Designing an antibody against a DUF1904 protein

The target is a DUF1904 domain-containing protein from Bacillota, possibly a single domain of it.

Target sequence: MPQLRFHGVKKEQIKKFSKDLVDELATLIGCPRDHFVLEAIGSNYIFDGEEIEGYPFIEFAWFDRGLEVQDSAAQIVTKHIKSVGYHEVEVAFMVYETRKYYENGQHY

Starting antibody Fv: VH: EVQLQQSGAELVRAGSSVKMSCKASGYTFTSYLMNWVKQRPGQGLEWIGYILPDTGGAKYNEKFKGKTTLTVDKSSSTAYMQLRSLTSEDSAVYFCARLIYTFDMLSSDYWGQGTTLTVSS VL: DIQMTQTTSSLSASLGDRVTISCRASQDVHNFLNWYQQKPDGTVSLLIYYASRLQSGVPSRFSGSGSGTDYSLTISNLEQEDIATYFCQQAYYYPFTFGGGTKLEIK

In silico complex, binder last:
Amino acid sequence: MPQLRFHGVKKEQIKKFSKDLVDELATLIGCPRDHFVLEAIGSNYIFDGEEIEGYPFIEFAWFDRGLEVQDSAAQIVTKHIKSVGYHEVEVAFMVYETRKYYENGQHY
Amino acid sequence: EVQLQQSGAELVRAGSSVKMSCKASGYTFTSYLMNWVKQRPGQGLEWIGYILPDTGGAKYNEKFKGKTTLTVDKSSSTAYMQLRSLTSEDSAVYFCARLIYTFDMLSSDYWGQGTTLTVSS
Amino acid sequence: DIQMTQTTSSLSASLGDRVTISCRASQDVHNFLNWYQQKPDGTVSLLIYYASRLQSGVPSRFSGSGSGTDYSLTISNLEQEDIATYFCQQAYYYPFTFGGGTKLEIK
Repeated sequence: MPQLRFHGVKKEQIKKFSKDLVDELATLIGCPRDHFVLEAIGSNYIFDGEEIEGYPFIEFAWFDRGLEVQDSAAQIVTKHIKSVGYHEVEVAFMVYETRKYYENGQHY
Repeated sequence: EVQLQQSGAELVRAGSSVKMSCKASGYTFTSYLMNWVKQRPGQGLEWIGYILPDTGGAKYNEKFKGKTTLTVDKSSSTAYMQLRSLTSEDSAVYFCARLIYTFDMLSSDYWGQGTTLTVSS
Repeated sequence: DIQMTQTTSSLSASLGDRVTISCRASQDVHNFLNWYQQKPDGTVSLLIYYASRLQSGVPSRFSGSGSGTDYSLTISNLEQEDIATYFCQQAYYYPFTFGGGTKLEIK
């Protein structure tokens, strides 16, 4: 179940591209659309004692599908975020291990 | 009770096109991907591609990308595969199979009976 | 493309035997490995997924093992209905690729 956590991207912008983003990722990964979780994370950014404006940082949490799929997924996410006006986009992949992922008290 | 019923055998001339069907029953058609696999006589299996029935999105083995078009009709729960510019290399049995996504891998858990295509020169 | 190699193309065994079919990948496929059975009439069914997980409805005499590049399918207590061709398939790298198959016959 891929989980995308969006920092520094407005909730209304995520809503605008979410359907197309999930369509492309579902085709790439071979994962049904309803397996995707998208979260808009509210973040306060601090630099040198001041609040500053954040930047797009996306955590893509999944069970690993290899570097080729990972690169394509990062490109797809980046494209959609840039399409709503962001210039710099960072994507980080978080890989779950089956023995460390629990559903209803049971690991995979 | 999951069943994938494929269209009948085809005998076609080289250079033409063919479109074969795979009708699904016993499950929610739009909840699973549909896979397509080629088997030449006496040879192994080749993955052609898959299609997402709810969106029509498809992913192809690059070897088949110019040869093959995958489509679906959601209202009839039917997947289609079109092969174009047929040659003798396209003579094979073609399977549709339902894809499941388990532990982040894809597996074909139910297979159609296969459609035999013979391409005459 | 990832090459999947089943070096034994044909295998003959007696009823009740324990049979092991090998499959080697040209690089690590991270246990994203399926085993399929194709009966003589052409019907195909899934036996094993994720290298070692038994598909529902498959007899427990079938088992899968291995990791990395080396995988095996084992059939214990061989039965007449096990006459078939067995294919491994990796599902980690696109395009997905199959082994050449191992045809099992019973003496």

The site spans a helix and turn from D23 to H35, the stretch from F63 to V69, and M1, T98 and Y108 near the chain ends. Antibody residues carry H: for heavy or L: for light and are numbered sequentially along each chain; target residues have no prefix. All structures and binding effects here come from computation rather than measurement.

It seems that H:D104W, placed in the starting design, is inconsequential for predicted binding. This CDR-H3 aspartate touches F63 and hydrogen-bonds to its backbone. Tryptophan gives up that bond but lies against F63 and Y108, while its backbone bonds to R65. The trade looks even, and the start remains the running best.

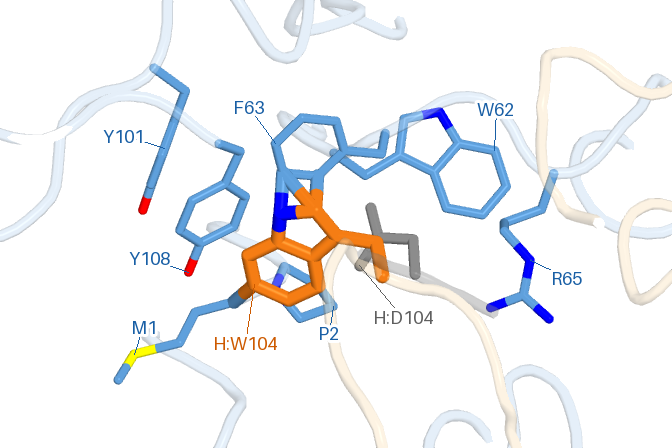
H:D104W near F63, R65 and Y108, with the old side chain gray, the new one orange and target residues blue. Here and below, any dashes link polar atoms that lie close in one sampled model; the discussion ignores those that don't recur across predictions.

The way I see it, H:D104L is a loss for predicted binding. The design has no reliable placement on the target. Leucine offers neither aspartate's hydrogen bonding nor tryptophan's broad ring, which may be why it fails to replace them.

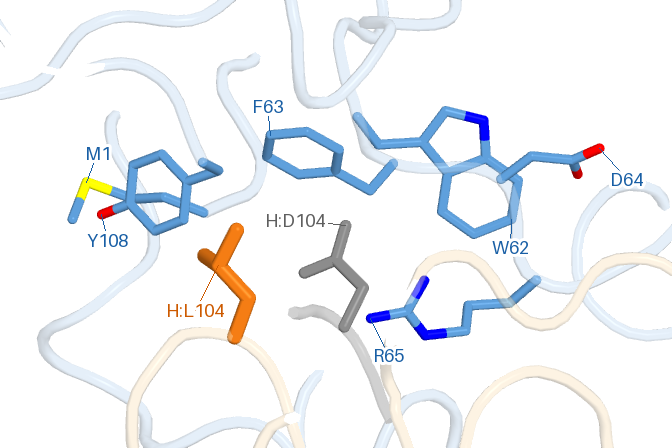
H:D104L near F63, D64 and R65.

The thing to know about H:Y101R with L:Y94L is that the pair weakens the modelled interaction. It removes one tyrosine resting on I29, G30 and C31 and another bonding to the L28 and I29 backbone and to R65. No trustworthy pose emerges, and neither mutation can be singled out.

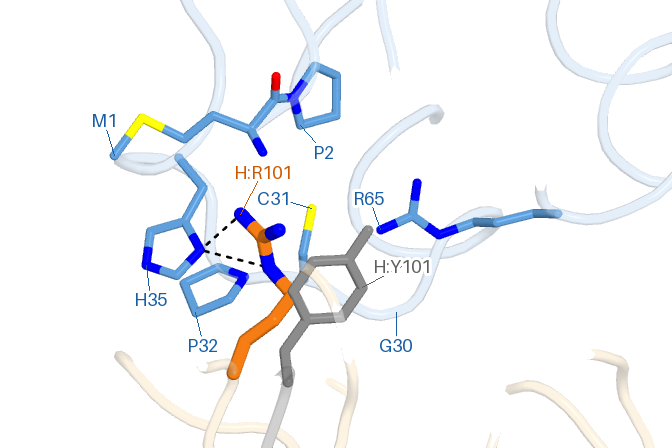
H:Y101R near G30, C31, P32 and R65.

The outcome of L:Y94F for predicted engagement is a large improvement. In CDR-L3, phenylalanine loses the tyrosine's hydrogen bonds but keeps a ring against V69 and now R65, while the H:D104 backbone gains a bond to R65. Perhaps this partly greasy spot suits a ring with no hydroxyl to bury. This design becomes the running best.

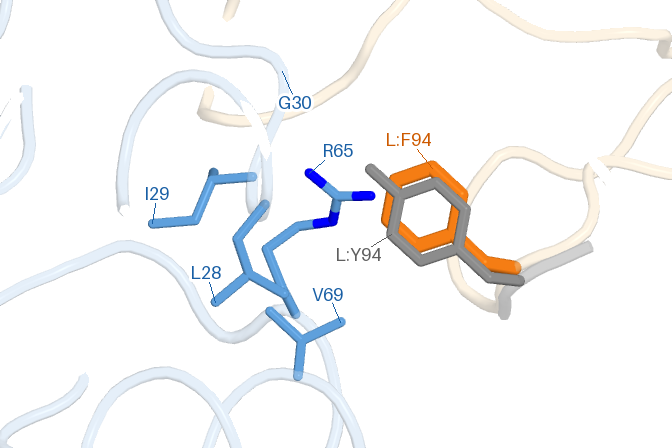
L:Y94F near L28, I29, R65 and V69.

H:D54E, placed in the running best, seems unfavorable to predicted binding. The CDR-H2 aspartate forms a salt bridge with R33, whereas glutamate only leans against it. The extra carbon apparently misplaces the charge in this setting.

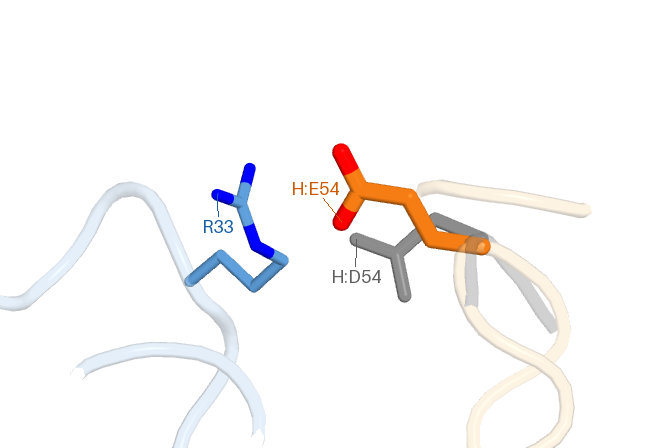
H:D54E beside R33.

I see H:Y101R on its own as a large loss for predicted binding. The CDR-H3 tyrosine covers G30, C31, P32 and H35. Arginine instead brings a positive charge close to R65, and L:F32 loses touch with R65 too. Repulsion is the likely cause.

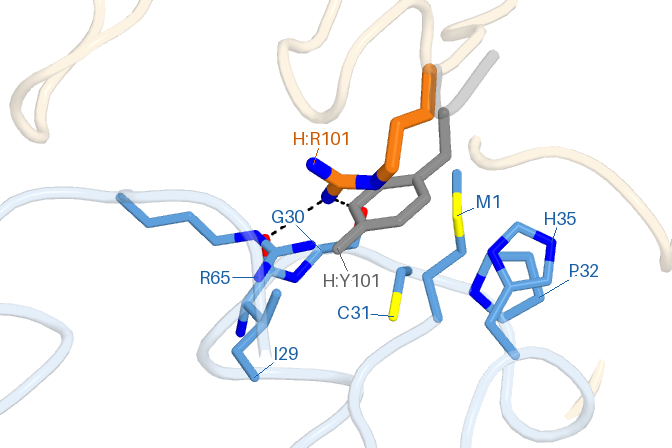
H:Y101R near P32, H35 and R65.

The thing about H:Y101A is that it leaves the modelled interaction about as strong. Alanine still touches C31, and its backbone bonds to H35. H:F103 gains M1 and F63, though the H:D54 salt bridge and the hold of H:D104 on F63 disappear. The ring looks dispensable, so arginine's trouble is probably what it adds. The running best keeps tyrosine.

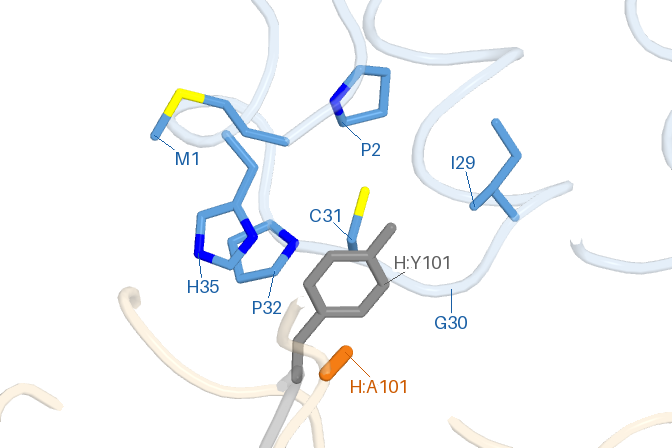
H:Y101A near C31, P32 and H35.

The outcome of H:L106I with L:R53N is a large loss of predicted engagement. The CDR-H3 leucine sits on G30, and the CDR-L2 arginine only grazes T98 and Y108. The mutant has no dependable pose, so contacts cannot explain the drop or assign it to either mutation.

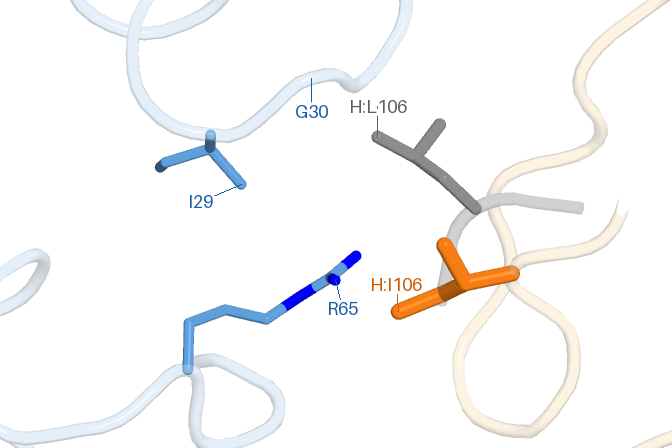
H:L106I near I29, G30 and R65.

Together, H:L33F and H:D54E seem inconsequential for predicted binding. In CDR-H1, phenylalanine extends leucine's contact with G30 and P32 to A26 and C31, and this time glutamate does bridge to R33. Since H:D54E alone is a loss, the ring appears to compensate. Neither is carried forward here.

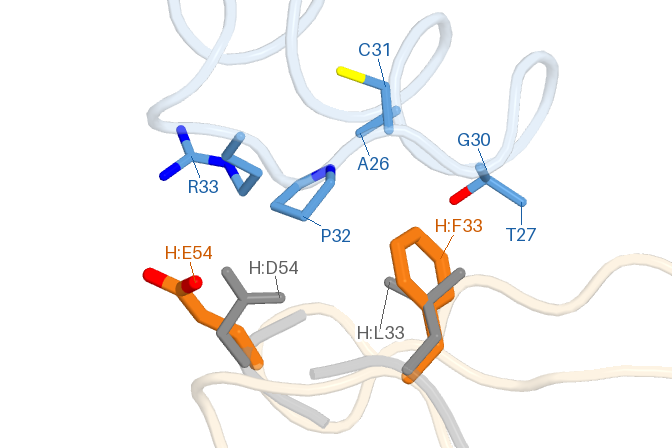
H:L33F and H:D54E near A26, G30, C31, P32 and R33.

To my eye, H:L52W is a non-event for predicted binding. Tryptophan keeps this CDR-H2 leucine's contacts with A26 and T27, adds C31 and P32, and bonds to the A26 backbone. However, H:L33 loses P32 and the contacts of H:D104 shift, so the gains may be cancelled. Leucine stays.

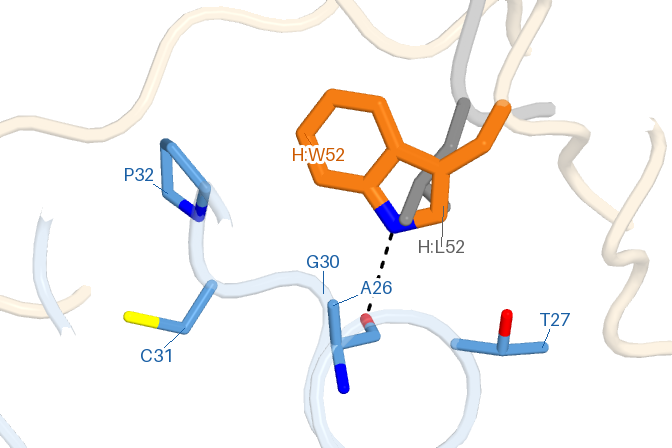
H:L52W near A26, T27, C31 and P32.

The thing to know about H:L33F with L:Y92H is that the pair strengthens the modelled interaction. Phenylalanine covers C31 as well as G30 and P32. In CDR-L3, histidine trades tyrosine's broad contact with D64, R65 and G66 for a hydrogen bond to the D64 backbone. Elsewhere, H:K59 reaches L28 and H:T55 reaches D23. The credit cannot be divided, and both mutations enter the running best.

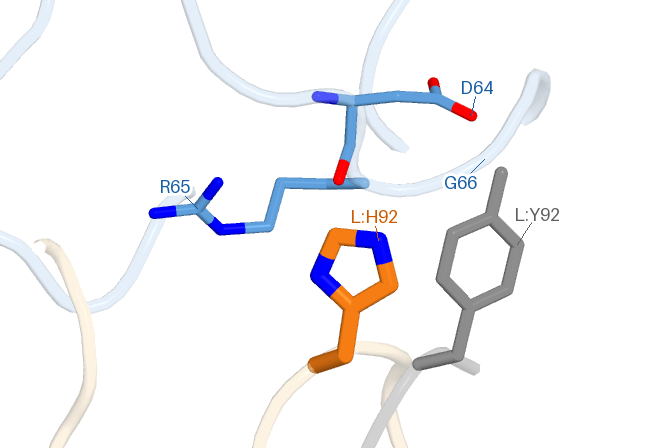
L:Y92H near D64, R65 and G66.

For predicted engagement, the outcome of H:K59D is a large loss. The CDR-H2 lysine lies along L28 and bonds to its backbone, while the aspartate design finds no convincing pose. Backbone carbonyls at a helix end welcome positive charge, so a short acid is plausibly a poor match.

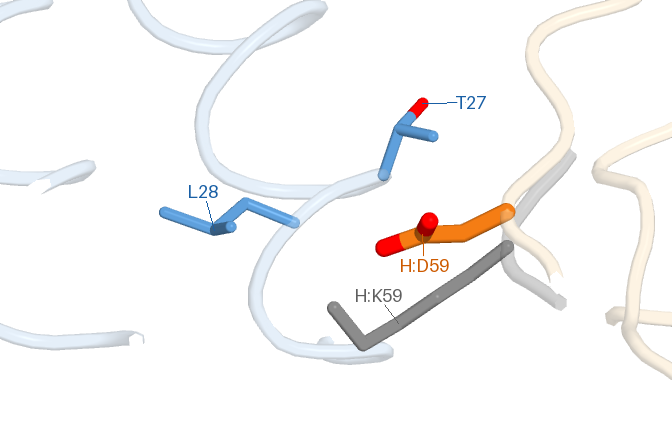
H:K59D near T27 and L28.

It seems that H:D54S with L:Y93F is unfavorable to predicted binding. Serine abandons the R33 salt bridge. In CDR-L3, phenylalanine stays against R65 and G66 but can no longer hydrogen-bond to D64. Either missing polar link could be responsible.

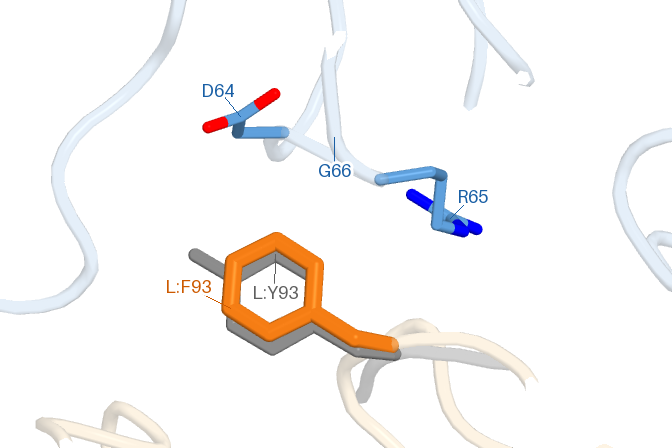
L:Y93F near D64, R65 and G66.

The way I see it, L:Y50T with L:Y93G is a loss for predicted binding. The first tyrosine, in CDR-L2, rests on Y108 and bonds to its backbone; the second holds D64 through G66. Neither replacement keeps a stable contact, presumably for lack of reach.

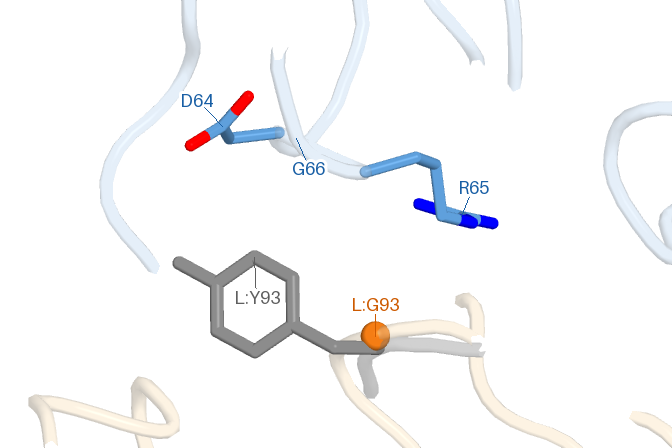
L:Y93G near D64, R65 and G66.

What to know about H:Y50N with H:D104G is that the pair greatly weakens the modelled interaction. Asparagine loses the CDR-H2 tyrosine's bonds to the T27 and G30 backbone. Glycine bonds to R65 through its backbone, but gives up aspartate's salt bridge there and its contacts with M1 and F63. Both losses may matter.

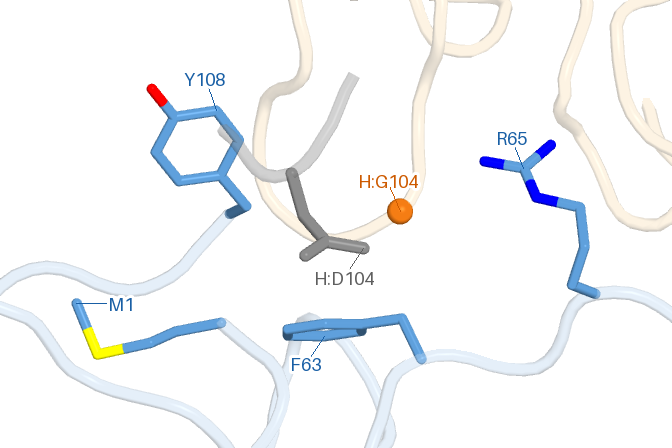
H:D104G near M1, F63 and R65.

The outcome of H:F33L with H:T102G is a large drop in predicted engagement. Returning to leucine uncovers C31. Glycine replaces a threonine that has no lasting contact and bonds to Y108 through its backbone, but H:D54 lets go of R33 and H:K59 of L28. The smaller side chain or a looser CDR-H3 could be at fault.

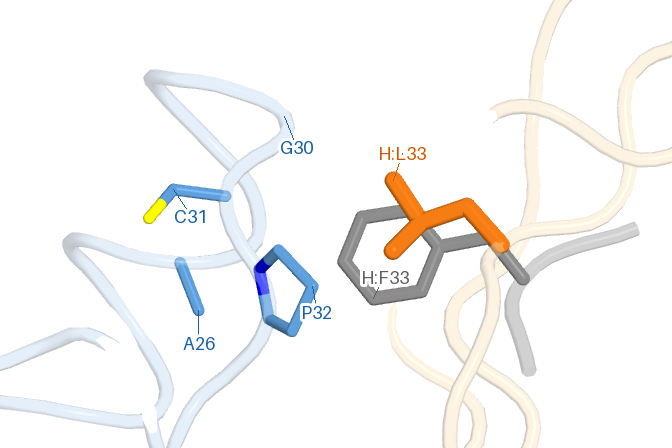
H:F33L near G30, C31 and P32.

H:F103L with L:Y50H, placed in the running best, seems very unfavorable to predicted binding. Both original rings lie against Y108. Leucine keeps that contact and adds F63 and the target's Y101, while histidine loses Y108 and just brushes T98. Large aromatics may suit this edge better, though neither mutation is tested alone.

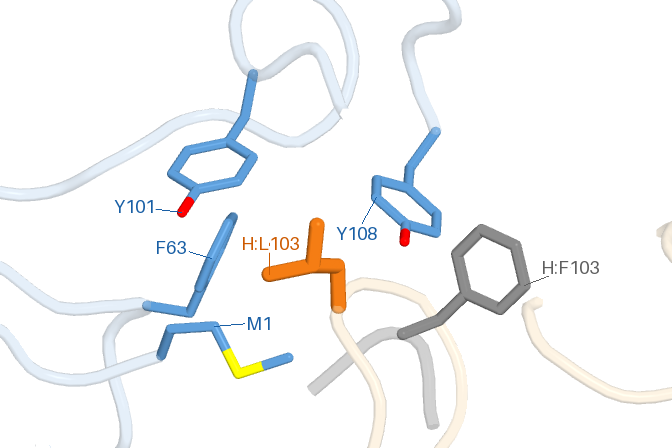
H:F103L near F63, Y108 and the target's Y101.

The best design overall carries H:L33F, L:Y92H and L:Y94F. It is predicted to bind far better than the start, with moderate confidence in the modelled interface.

Final sequence: VH: EVQLQQSGAELVRAGSSVKMSCKASGYTFTSYFMNWVKQRPGQGLEWIGYILPDTGGAKYNEKFKGKTTLTVDKSSSTAYMQLRSLTSEDSAVYFCARLIYTFDMLSSDYWGQGTTLTVSS VL: DIQMTQTTSSLSASLGDRVTISCRASQDVHNFLNWYQQKPDGTVSLLIYYASRLQSGVPSRFSGSGSGTDYSLTISNLEQEDIATYFCQQAHYFPFTFGGGTKLEIK

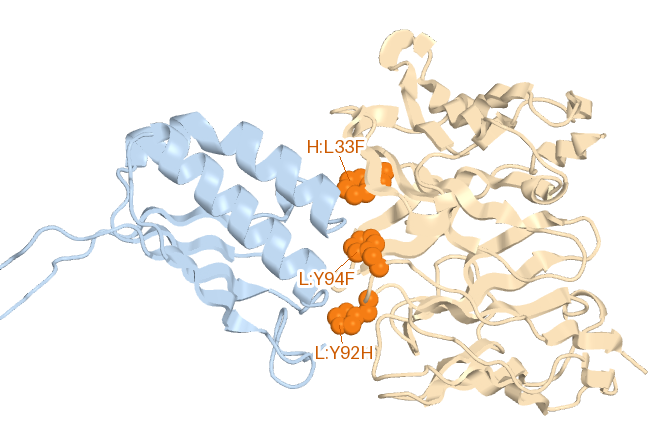
The final complex, with the target pale blue, the antibody pale orange and side chains that differ from the start as orange spheres.

The predictions favor rings over the target's exposed helix end and turn. The clearest case is phenylalanine at L:94, which ends up against I29. Phenylalanine at H:33, covering G30 through P32, has support only from combined mutations. Around them, the favored polar partners are H:K59 for the L28 backbone and H:D54 for R33.

With less certainty, since they change only in pairs, the predictions also favor H:Y50 for the T27 and G30 backbone, H:L106 on G30, L:H92 and L:Y93 at D64, and H:F103 and L:Y50 at Y108. H:D104 links F63 and R65, although tryptophan is tolerated there in the starting design. Avoid arginine at H:101 near R65, aspartate at H:59 and leucine at H:104. Extra bulk at H:52 brings more contact but no predicted gain.